Editing a minibinder against a bacterial short-chain dehydrogenase

The site on this bacterial short-chain dehydrogenase posed a mixed chemical problem. Its helices and loops placed nonpolar isoleucine, methionine and phenylalanine side chains beside arginines and lysines, so a binder had to cover greasy surface without stranding charges away from water. The starting design was a helical minibinder of 86 residues. All structures and binding outcomes here were computed, not measured.

Target sequence: MTKIALVTGTSTGIGFATSLHLARHGYRVFAGMRNLAKADPLREAAASLPLDIVEMDVTVQASTDAAFDIARQAGPIDVLVNNAGVGAATPLELTPEEEHRAVFETNYFGAIRCIQAVLPEMRERGAGTIVNVTSMEGLMAMSNQIPYSASKWALECAGEALAHEVYRFGVRVVNIEPGVIMTDIFKNSASATRYDRESPYQPIMRRNGKMFSAGFKVGAQPDIVAETILEAIETPDYKLRWPVGDDALGMYRGRQAIADEDWVSMGDNLSDADYNGRYLQYFGIQL

Starting binder: SKEEQLKIFQGLLKKLEEIQKKLKDGDENYDADEVMKYAEKLEGSFLYQRLNQSGALDNSSVSIEDKLDEVEDLISMVKIFIKKLQ

The predicted pose of the binder on its target:
């Protein structure tokens, strides 16, 4: 029987590329997306592939249940890819509570909801793979992105703990930690905060933006994440964490190699030359 | 459309280059709002978010040197997106 994969957040970016990649490599794919008005690009790209688009909002239990019911009509779900997520880039002081909660509702609770939907049958079969697409910001705490980074840290924590919890059942859990990935220029953003020229946080916000600019100059494509996801699913040599991109690997290794105070003190009033120099030294990333 | 996006990015690039030239001459007499008007046509994009949160171009307490660094980074970014649309 053809293996079945369900992928969340598939209208653009990593989810889009992953859905196509899995469908090209022997999986029947159910591609979940919240807004079916955005389905045409994926439908067109998948016209000759075993891929079905399903309406799925991971923040809504009934929507999630319906999507899994559709996928199960084809057979047991062999792979879940938790990719649905939203970004946020704003200082904590300036983050509305409802925005912070909304980021967690998608990035964390939405993933947990999907895991809980699939796990009983995976456990009973003694087989299945749960893939959590997190971020390099789930490996390193990022200023100006606390809701996003915190939600990805939470999912990293849940993925690791779950991997231990279900290991005896033959269920695999992997965390995929992408760096900056070149995606659609109309990427989701939870942050609609109006610019305040008097903000005491302007230097932190600017430096956060330069990090993304540096990543976009590298131009890493979503396809490298999709390829890593497939490798993580199929490899006989289980590994929990899969940093994707030189920036993700540099942050992972670099953050572990420095003291907490080395990272924290980079928030001081440094010149751009000093900040960029330390960033390159610690993480191998040229700002 | 692709053509509409390209026009927006090309207009934005032109405005950023005008600001860059002024900053290189030590002149801070430019209208950052003109840049934001182009960026608003790209609402929901990384570039809109970056401009809206960056604020360096519209902040009188930021040095000309730091403003110039910011505008050069933004020009680089816009050129990348123009290339992708072509």
């Amino acid at each position: 029987m053809t293996k079945i994969a369900l992928v969340t957040g598939t209208s653009t970016g990593i989810g889009f590329a992953t859905s196509l990649h899995l469908a090209r490599h022997g999986y029947r794919v159910f591609a979940g997306m919240r807004n079916l008005a955005k389905a045409d690009p994926l439908r067109e790209a998948a016209a000759s592939l075993p891929l079905d688009i399903v309406e799925m909002d991971v923040t809504v239990q009934a929507s999630t249940d319906a999507a899994f019911d559709i996928a199960r009509q084809a057979g047991p779900i062999d792979v879940l890819v938790n990719n649905a997520g939203v970004g946020a880039a704003t200082p904590l002081e300036l983050t509305p509570e409802e925005e912070h909660r909304a980021v967690f509702e998608t990035n964390y609770f939405g993933a947990i909801r999907c895991i809980q939907a699939v796990l009983p049958e995976m456990r009973e079969r003694g087989a299945g793979t749960i893939v959590n697409v997190t971020s390099m910001e789930g490996l390193m705490a990022m200023s100006n992105q606390i809701p996003y980074s915190a939600s990805k840290w939470a999912l990293e924590c849940a993925g690791e703990a779950l991997a231990h919890e279900v290991y005896r059942f033959g269920v695999r859990v992997v965390n995929i930690e992408p760096g900056v990935i070149m995606t659609d220029i109309f990427k989701n953003s939870a942050s609609a905060t109006r610019y305040d020229r008097e903000s005491p946080y302007q230097p932190i916000m600017r430096r956060n933006g330069k990090m993304f600019s540096a990543g976009f100059k590298v131009g890493a494509q979503p396809d490298i994440v999709a390829e890593t996801i497939l490798e993580a699913i199929e490899t006989p040599d289980y590994k929990l964490r899969w940093p994707v991109g030189d920036d993700a690997l540099g942050m992972y290794r670099g953050r572990q190699a420095i003291a907490d105070e080395d990272w924290v003190s980079m928030g001081d009033n440094l010149s751009d030359a000093d900040y960029n120099g330390r960033y390159l030294q610690y993480f191998g990333i040229q700002l | 459309s692709k053509e509409e996006q390209l026009k927006i990015f090309q207009g934005l690039l032109k405005k950023l280059e005008e600001i860059q030239k002024k900053l290189k001459d030590g002149d801070e007499n430019y209208d950052a709002d003109e840049v934001m008007k182009y960026a608003e046509k790209l609402e929901g994009s990384f570039l809109y978010q970056r401009l809206n949160q960056s604020g360096a171009l519209d902040n009188s307490s930021v040095s000309i040197e730091d403003k110039l660094d910011e505008v050069e980074d933004l020009i680089s970014m816009v050129k990348i997106f123009i290339k992708k649309l072509q």

Each variant was made from the best design so far, called the parent sequence. Residues numbered up to 86 belong to the binder, and all higher numbers to the target.

1. The Gln49Gly, Asp66Gly, Phe81Tyr variant was predicted to engage the target about as strongly as the parent sequence, which was kept. Tyr81 still lay against target Ile185 and also reached Phe216, while Gly66 removed a negative charge near target Asp272. Binder Phe46, however, lost its backbone hydrogen bond with Ile185, so gains and losses may have cancelled.

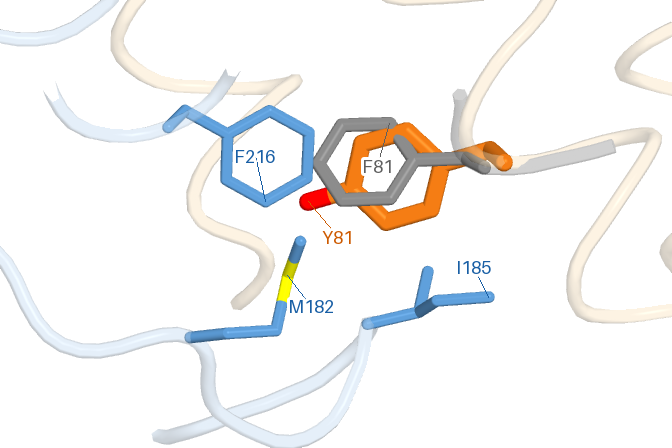
Phe81Tyr beside target Met182, Ile185 and Phe216, with the old side chain gray, the new one orange and target residues blue. Only one of the repeated predictions is pictured each time, with dashes for its possible hydrogen bonds; some don't hold up in repeat predictions, and the text doesn't count them.

2. Gln49Leu, Gln53Ala and Met77Ile produced tighter predicted binding and were carried forward. On helix 3, Leu49 settled against target Ala89, which glutamine had only grazed. Ala53 gave up a hydrogen bond to the Ala89 backbone but touched Arg206 as well as Met205. On helix 4, Ile77 added Lys217 to its contacts with Ser213 and Phe216. Closer nonpolar packing plausibly outweighed the lost polar contacts, which included binder Asp69's salt bridge to Lys210.

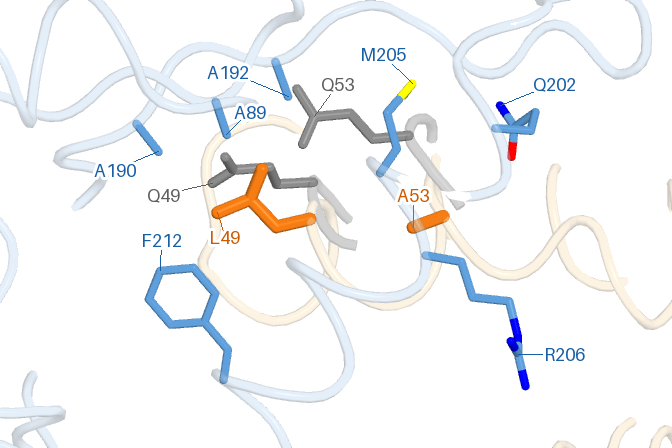
Gln53Ala and Gln49Leu with target Ala89, Ala192, Met205 and Arg206.

3. Modelled binding under Arg50Glu and Ala53Asp was impaired, and the edits were dropped. Glu50 turned a like-charge encounter with target Lys210 into a salt bridge, and Asp53 bonded to Gln202 and Arg206. These favorable-looking contacts did not explain the result, although position 53 left Met205, and stripping water from two acids may have been costly.

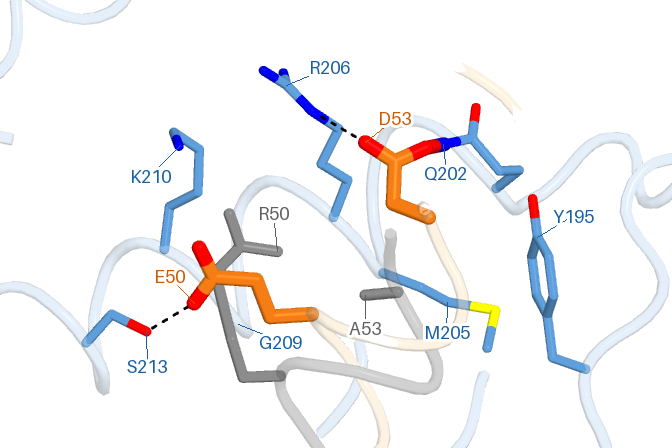
Arg50Glu and Ala53Asp with target Gln202, Met205, Arg206 and Lys210.

4. Per the model, Phe46Arg, Asp73Glu and Ile80Ala probably impaired recognition severely, and the parent sequence stayed. Phe46 had rested on target Phe216, while Asp73 and Ile80 had held Lys217 by charge and packing. The variant could not be placed reliably, so its contacts were unknown. Losing two hydrophobic side chains was one plausible cause.

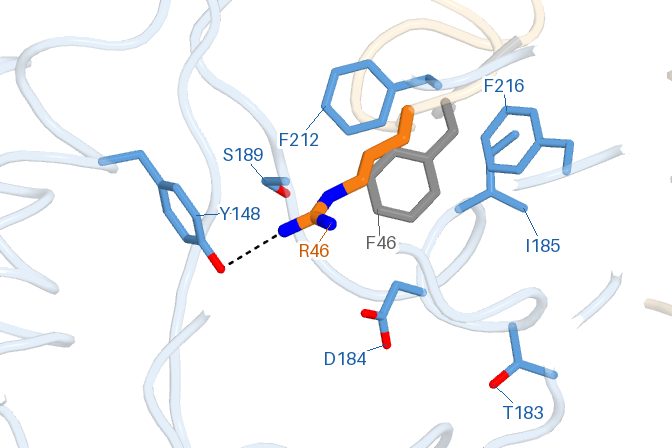
Phe46Arg with target Ile185, Phe212 and Phe216.

5. The Gln5Met, Asp33Trp variant engaged the target about as well as the parent sequence in the model and was not kept. Met5 on helix 1 loosened a contact with target Phe186. Trp33 on helix 2 exchanged a salt bridge with Arg197 for packing against Tyr195, in what seemed an even trade overall.

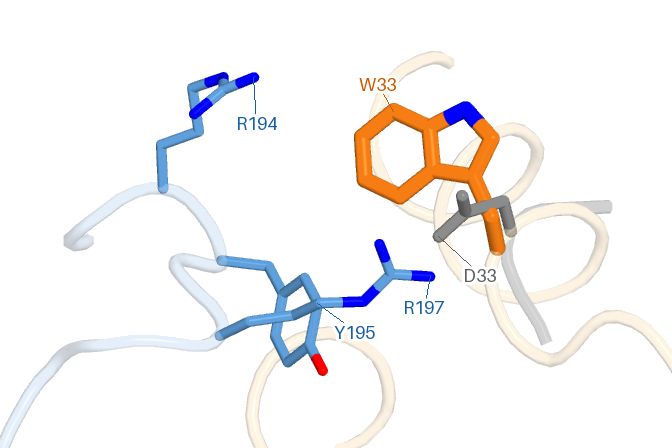
Asp33Trp with target Arg194, Tyr195 and Arg197.

6. Arg50Lys, Asn52Glu and Ile77Arg produced far weaker predicted binding and were discarded. Arg50 had hydrogen-bonded to target Ser213, Asn52 had bonded to the backbone of Thr193 and Tyr195, and Ile77 had covered Phe216 and Lys217. No dependable bound arrangement emerged. Glutamate cannot donate hydrogen bonds as asparagine does, and arginine may have been unwelcome beside Lys217.

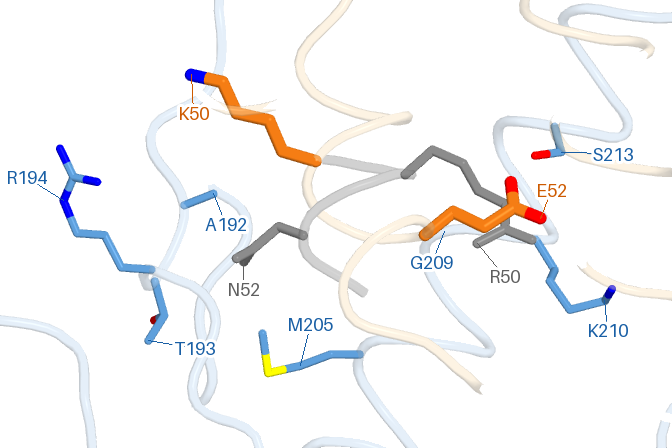
Asn52Glu and Arg50Lys, with the variant laid onto the earlier design's pose, near target Thr193, Gly209 and Ser213.

7. Predicted binding under Phe46Ile, Leu49Arg and Asp58Glu was impaired, leaving the parent sequence in place. Ile46 kept target Phe216 and added Phe212 and a backbone bond with Ile185. Arg49 kept Ala89 and added Ser189, and Glu58 still paired with Arg197. The contacts offered no clear reason for the decline.

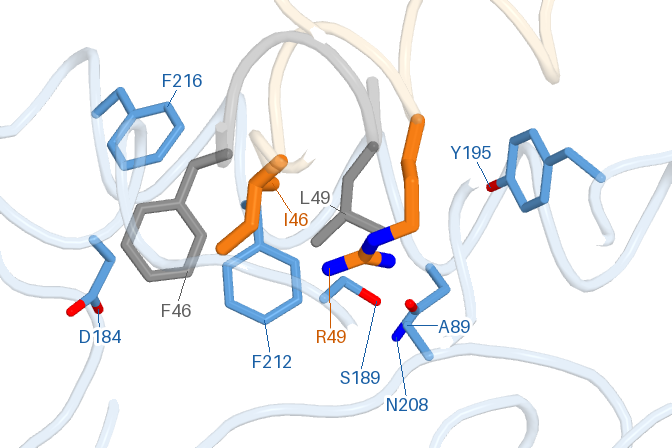
Phe46Ile and Leu49Arg with target Ala89, Ser189, Phe212 and Phe216.

8. Per the model, Glu70Asp and Ser76Glu probably enhanced recognition, and both helix 4 edits entered the parent sequence. Asp70 retained salt bridges to target Arg206 and Lys210 with a shorter, less flexible side chain. Glu76 lay along Lys217 and paired with its charge, where serine had scarcely reached. Binder Asp69 also regained Lys210. A better match to this basic stretch apparently outweighed Asp66 and Asp69 approaching target Asp272.

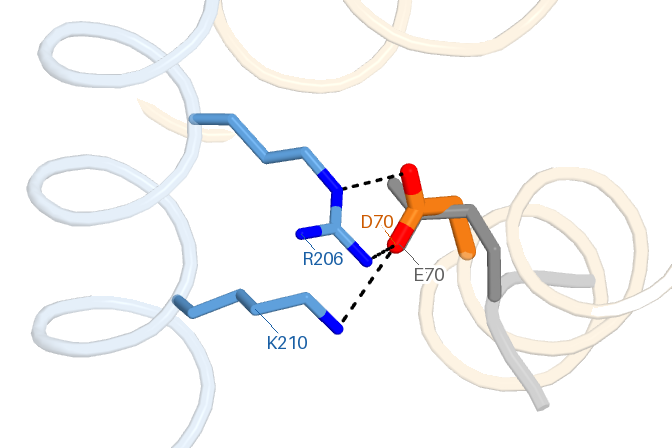
Glu70Asp with target Arg206 and Lys210.

9. The Gln5Phe, Leu42Met, Gly55Tyr variant was predicted to bind about as strongly as the parent sequence and was set aside. Phe5 met target Phe186 as glutamine had, and position 42 remained without a lasting contact. In the loop, Tyr55 lost glycine's backbone bond to Gln202 and only brushed that residue and Tyr195. The added bulk seemed to find little new surface.

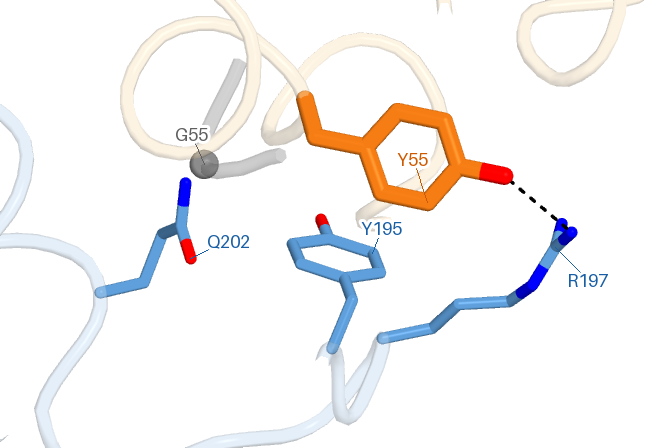
Gly55Tyr, with the old binder laid onto the new pose, near target Tyr195, Arg197 and Gln202.

10. Ile8Gln, Met36Phe and Asp70Met produced weaker computed binding and were dropped. Met70 forfeited the salt bridges to target Arg206 and Lys210, Phe36 lost methionine's packing against Tyr195, and the binder shifted. Either loss could have mattered. Position 8 had no steady target contact in either form, though glutamine might have disturbed the binder's own packing.

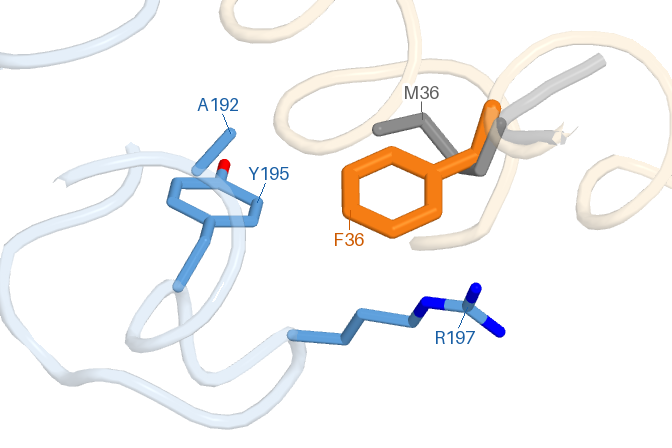
Met36Phe with target Ala192, Tyr195 and Arg197.

11. Modelled binding under Gln5Glu, Glu43Asp and Asp70Glu was impaired, so the parent sequence stood. Glu5 still touched target Phe186, and Asp43 lost a faint contact with Lys187. Glu70 kept its salt bridges, but neighboring Asp69 moved off Lys210 and away from Asp272. Together with variant 8, this suggested that the shorter acid suited position 70, although neither variant isolated it.

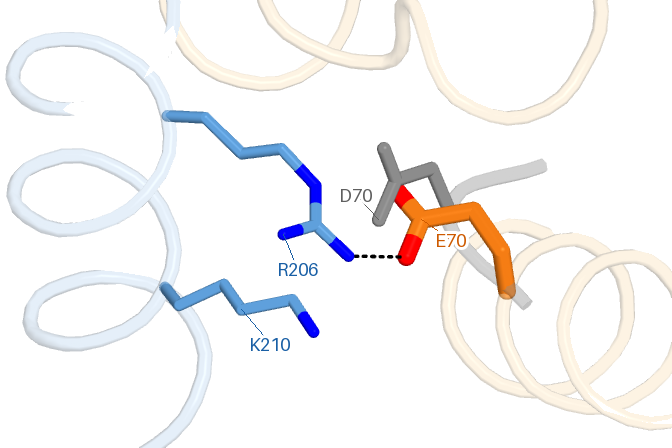
Asp70Glu with target Arg206 and Lys210.

12. Per the model, Glu43Asp and Leu47Met probably left recognition intact, and neither was adopted. Asp43 skimmed target Ile185 and Phe186 as well as Lys187, while Met47 lost leucine's contact with Ala89. Both positions appeared tolerant of these conservative edits.

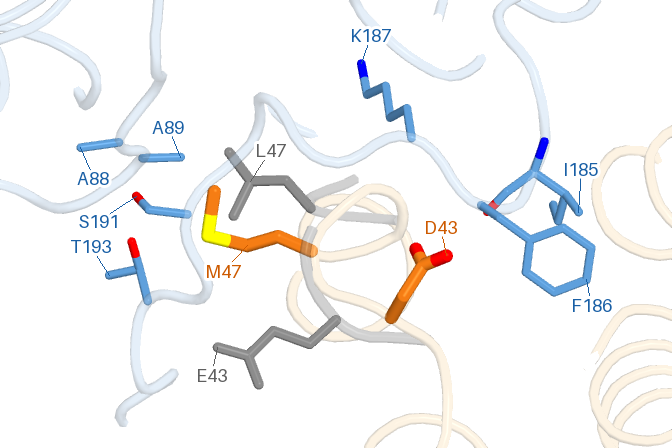
Leu47Met and Glu43Asp with target Ala89, Ile185, Phe186 and Lys187.

13. The Phe9Lys, Phe46Pro, Phe81Pro variant was predicted to engage the target far less strongly than the parent sequence and was discarded. All three phenylalanines had gathered around target Ile185, with Phe81 also covering Met182 and Phe216. The binder shifted, Lys9 and Pro81 made no lasting contact, and Pro46 met only Phe216. Dismantling this aromatic cluster likely hurt, and the prolines may also have distorted helices 3 and 4.

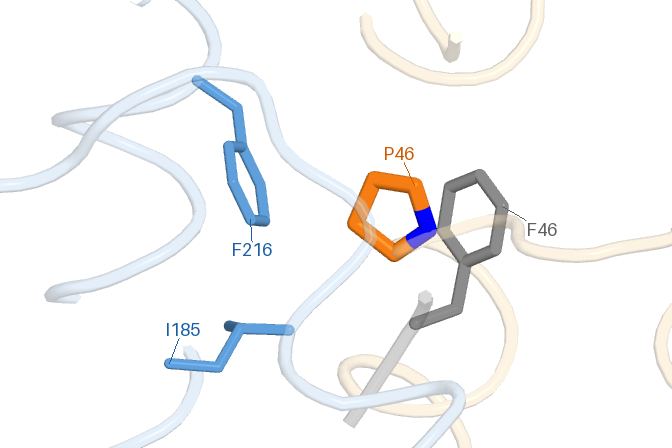
Phe46Pro with target Ile185 and Phe216.

14. Phe46Tyr, Leu51Glu and Asp58Glu produced weaker predicted binding and were not retained. Each kept its target partners: Ile185 for Tyr46, Met205 for Glu51, and Tyr195 and Arg197 for Glu58. Yet the binder moved, gaining a Glu40 salt bridge to Arg197 while Asp69 lost Lys210 and Asp73 lost Ser213. Setting an acid against nonpolar Met205 may have prompted the rearrangement.

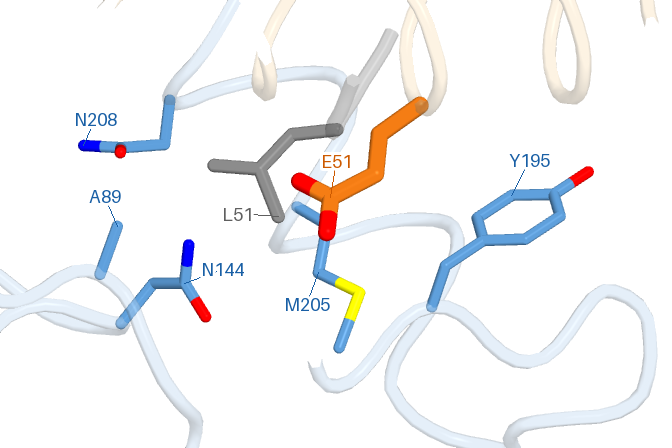
Leu51Glu with target Ala89, Tyr195 and Met205.

15. Computed binding under Phe9Leu, Glu40Asp and Lys84Ala was improved, and this variant became the parent sequence. The edited residues explained little: Leu9 left target Ile185, Asp40 lost a glancing contact with Arg194, and Ala84, like the lysine before it, only grazed Met182. The binder shifted, however, and although Met36 left Tyr195, Gly44 and Ser45 formed hydrogen bonds to target loop residues Asn188 and Ser189. The smaller side chains may have allowed this new seating.

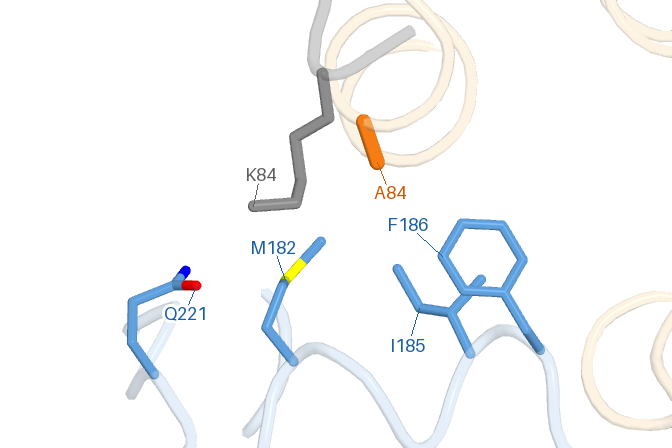
Lys84Ala with target Met182, Ile185, Phe186 and Gln221.

16. Per the model, Ala32Ser, Ser45Asp and Ala53Leu probably impaired recognition, and they were dropped. Ser32 gained a hydrogen bond to target Arg197, Asp45 swapped packing against Ser189 for another hydrogen bond, and Leu53 kept alanine's contacts with Gln202, Met205 and Arg206. Binder Met36 regained Tyr195, but Tyr48 left Ala192. These mixed changes did not settle the cause.

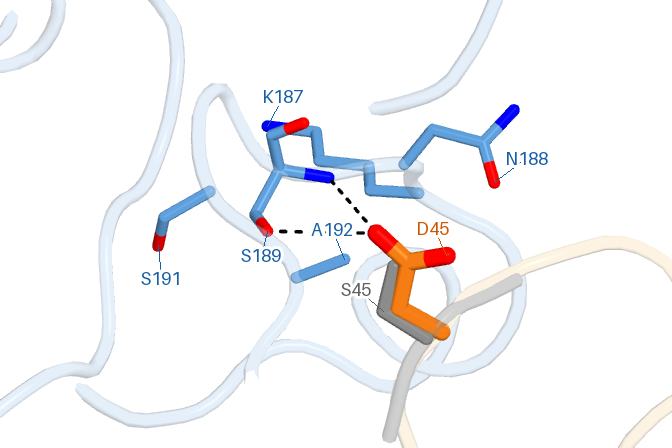
Ser45Asp with target Lys187, Asn188 and Ser189.

17. The Ala53Leu, Asp73Glu variant was predicted to engage the target less strongly than the parent sequence, which was retained. Glu73 kept target Lys217 and added a salt bridge to Lys210, but Leu53 lost Gln202, Met205 and Arg206. The binder shifted, breaking the bonds from Gly44 and Ser45 to Asn188 and Ser189. Leucine may have fitted poorly both here and in variant 16, though it was never tried alone.

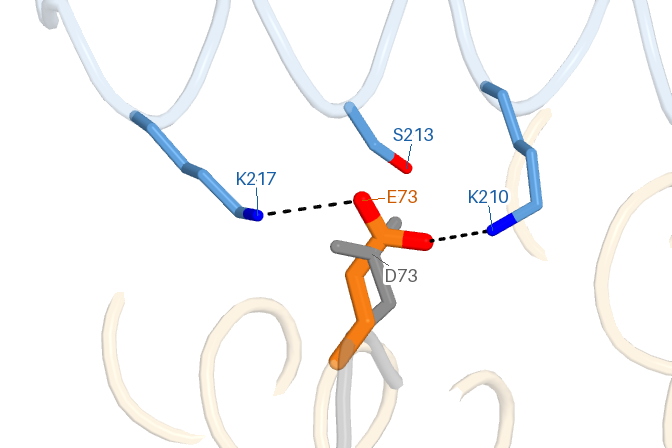
Asp73Glu with target Lys210, Ser213 and Lys217.

The best design was variant 15, with far better predicted binding than the start and a confidently modelled interface. It carried Phe9Leu, Glu40Asp, Gln49Leu, Gln53Ala, Glu70Asp, Ser76Glu, Met77Ile and Lys84Ala.

Final binder: SKEEQLKILQGLLKKLEEIQKKLKDGDENYDADEVMKYADKLEGSFLYLRLNASGALDNSSVSIEDKLDDVEDLIEIVKIFIKALQ

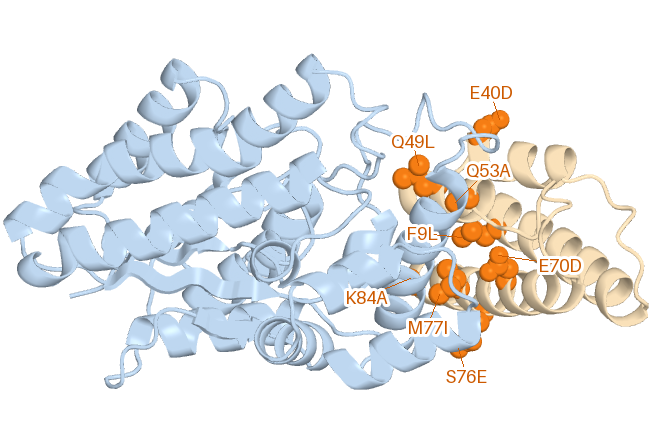
The final complex, with the target pale blue, the binder pale orange and side chains that differ from the start as orange spheres.

The predictions favored an interface carried by binder helices 3 and 4, though grouped edits left each position's share uncertain. Nonpolar side chains covered the target's greasy surface: Phe46 on Phe212 and Phe216, Leu49 on Ala192 and Tyr195, a small Ala53 on Met205, and an aromatic ring at 81 on Ile185. Ile77 and Ile80 flanked target Lys217. Binder acids met the basic residues, with Asp70 at Arg206 and Lys210, Asp73 and Glu76 at Lys217, and Asp33 and Asp58 at Arg197. Gly44, Ser45 and Arg50 supplied hydrogen bonds.

The predictions disfavored variants that replaced binder Phe46 or Arg50, enlarged Ala53, lengthened the aspartates at 58, 70 or 73, or put charges or prolines into the nonpolar contacts. Extra salt bridges alone did not ensure better predicted binding.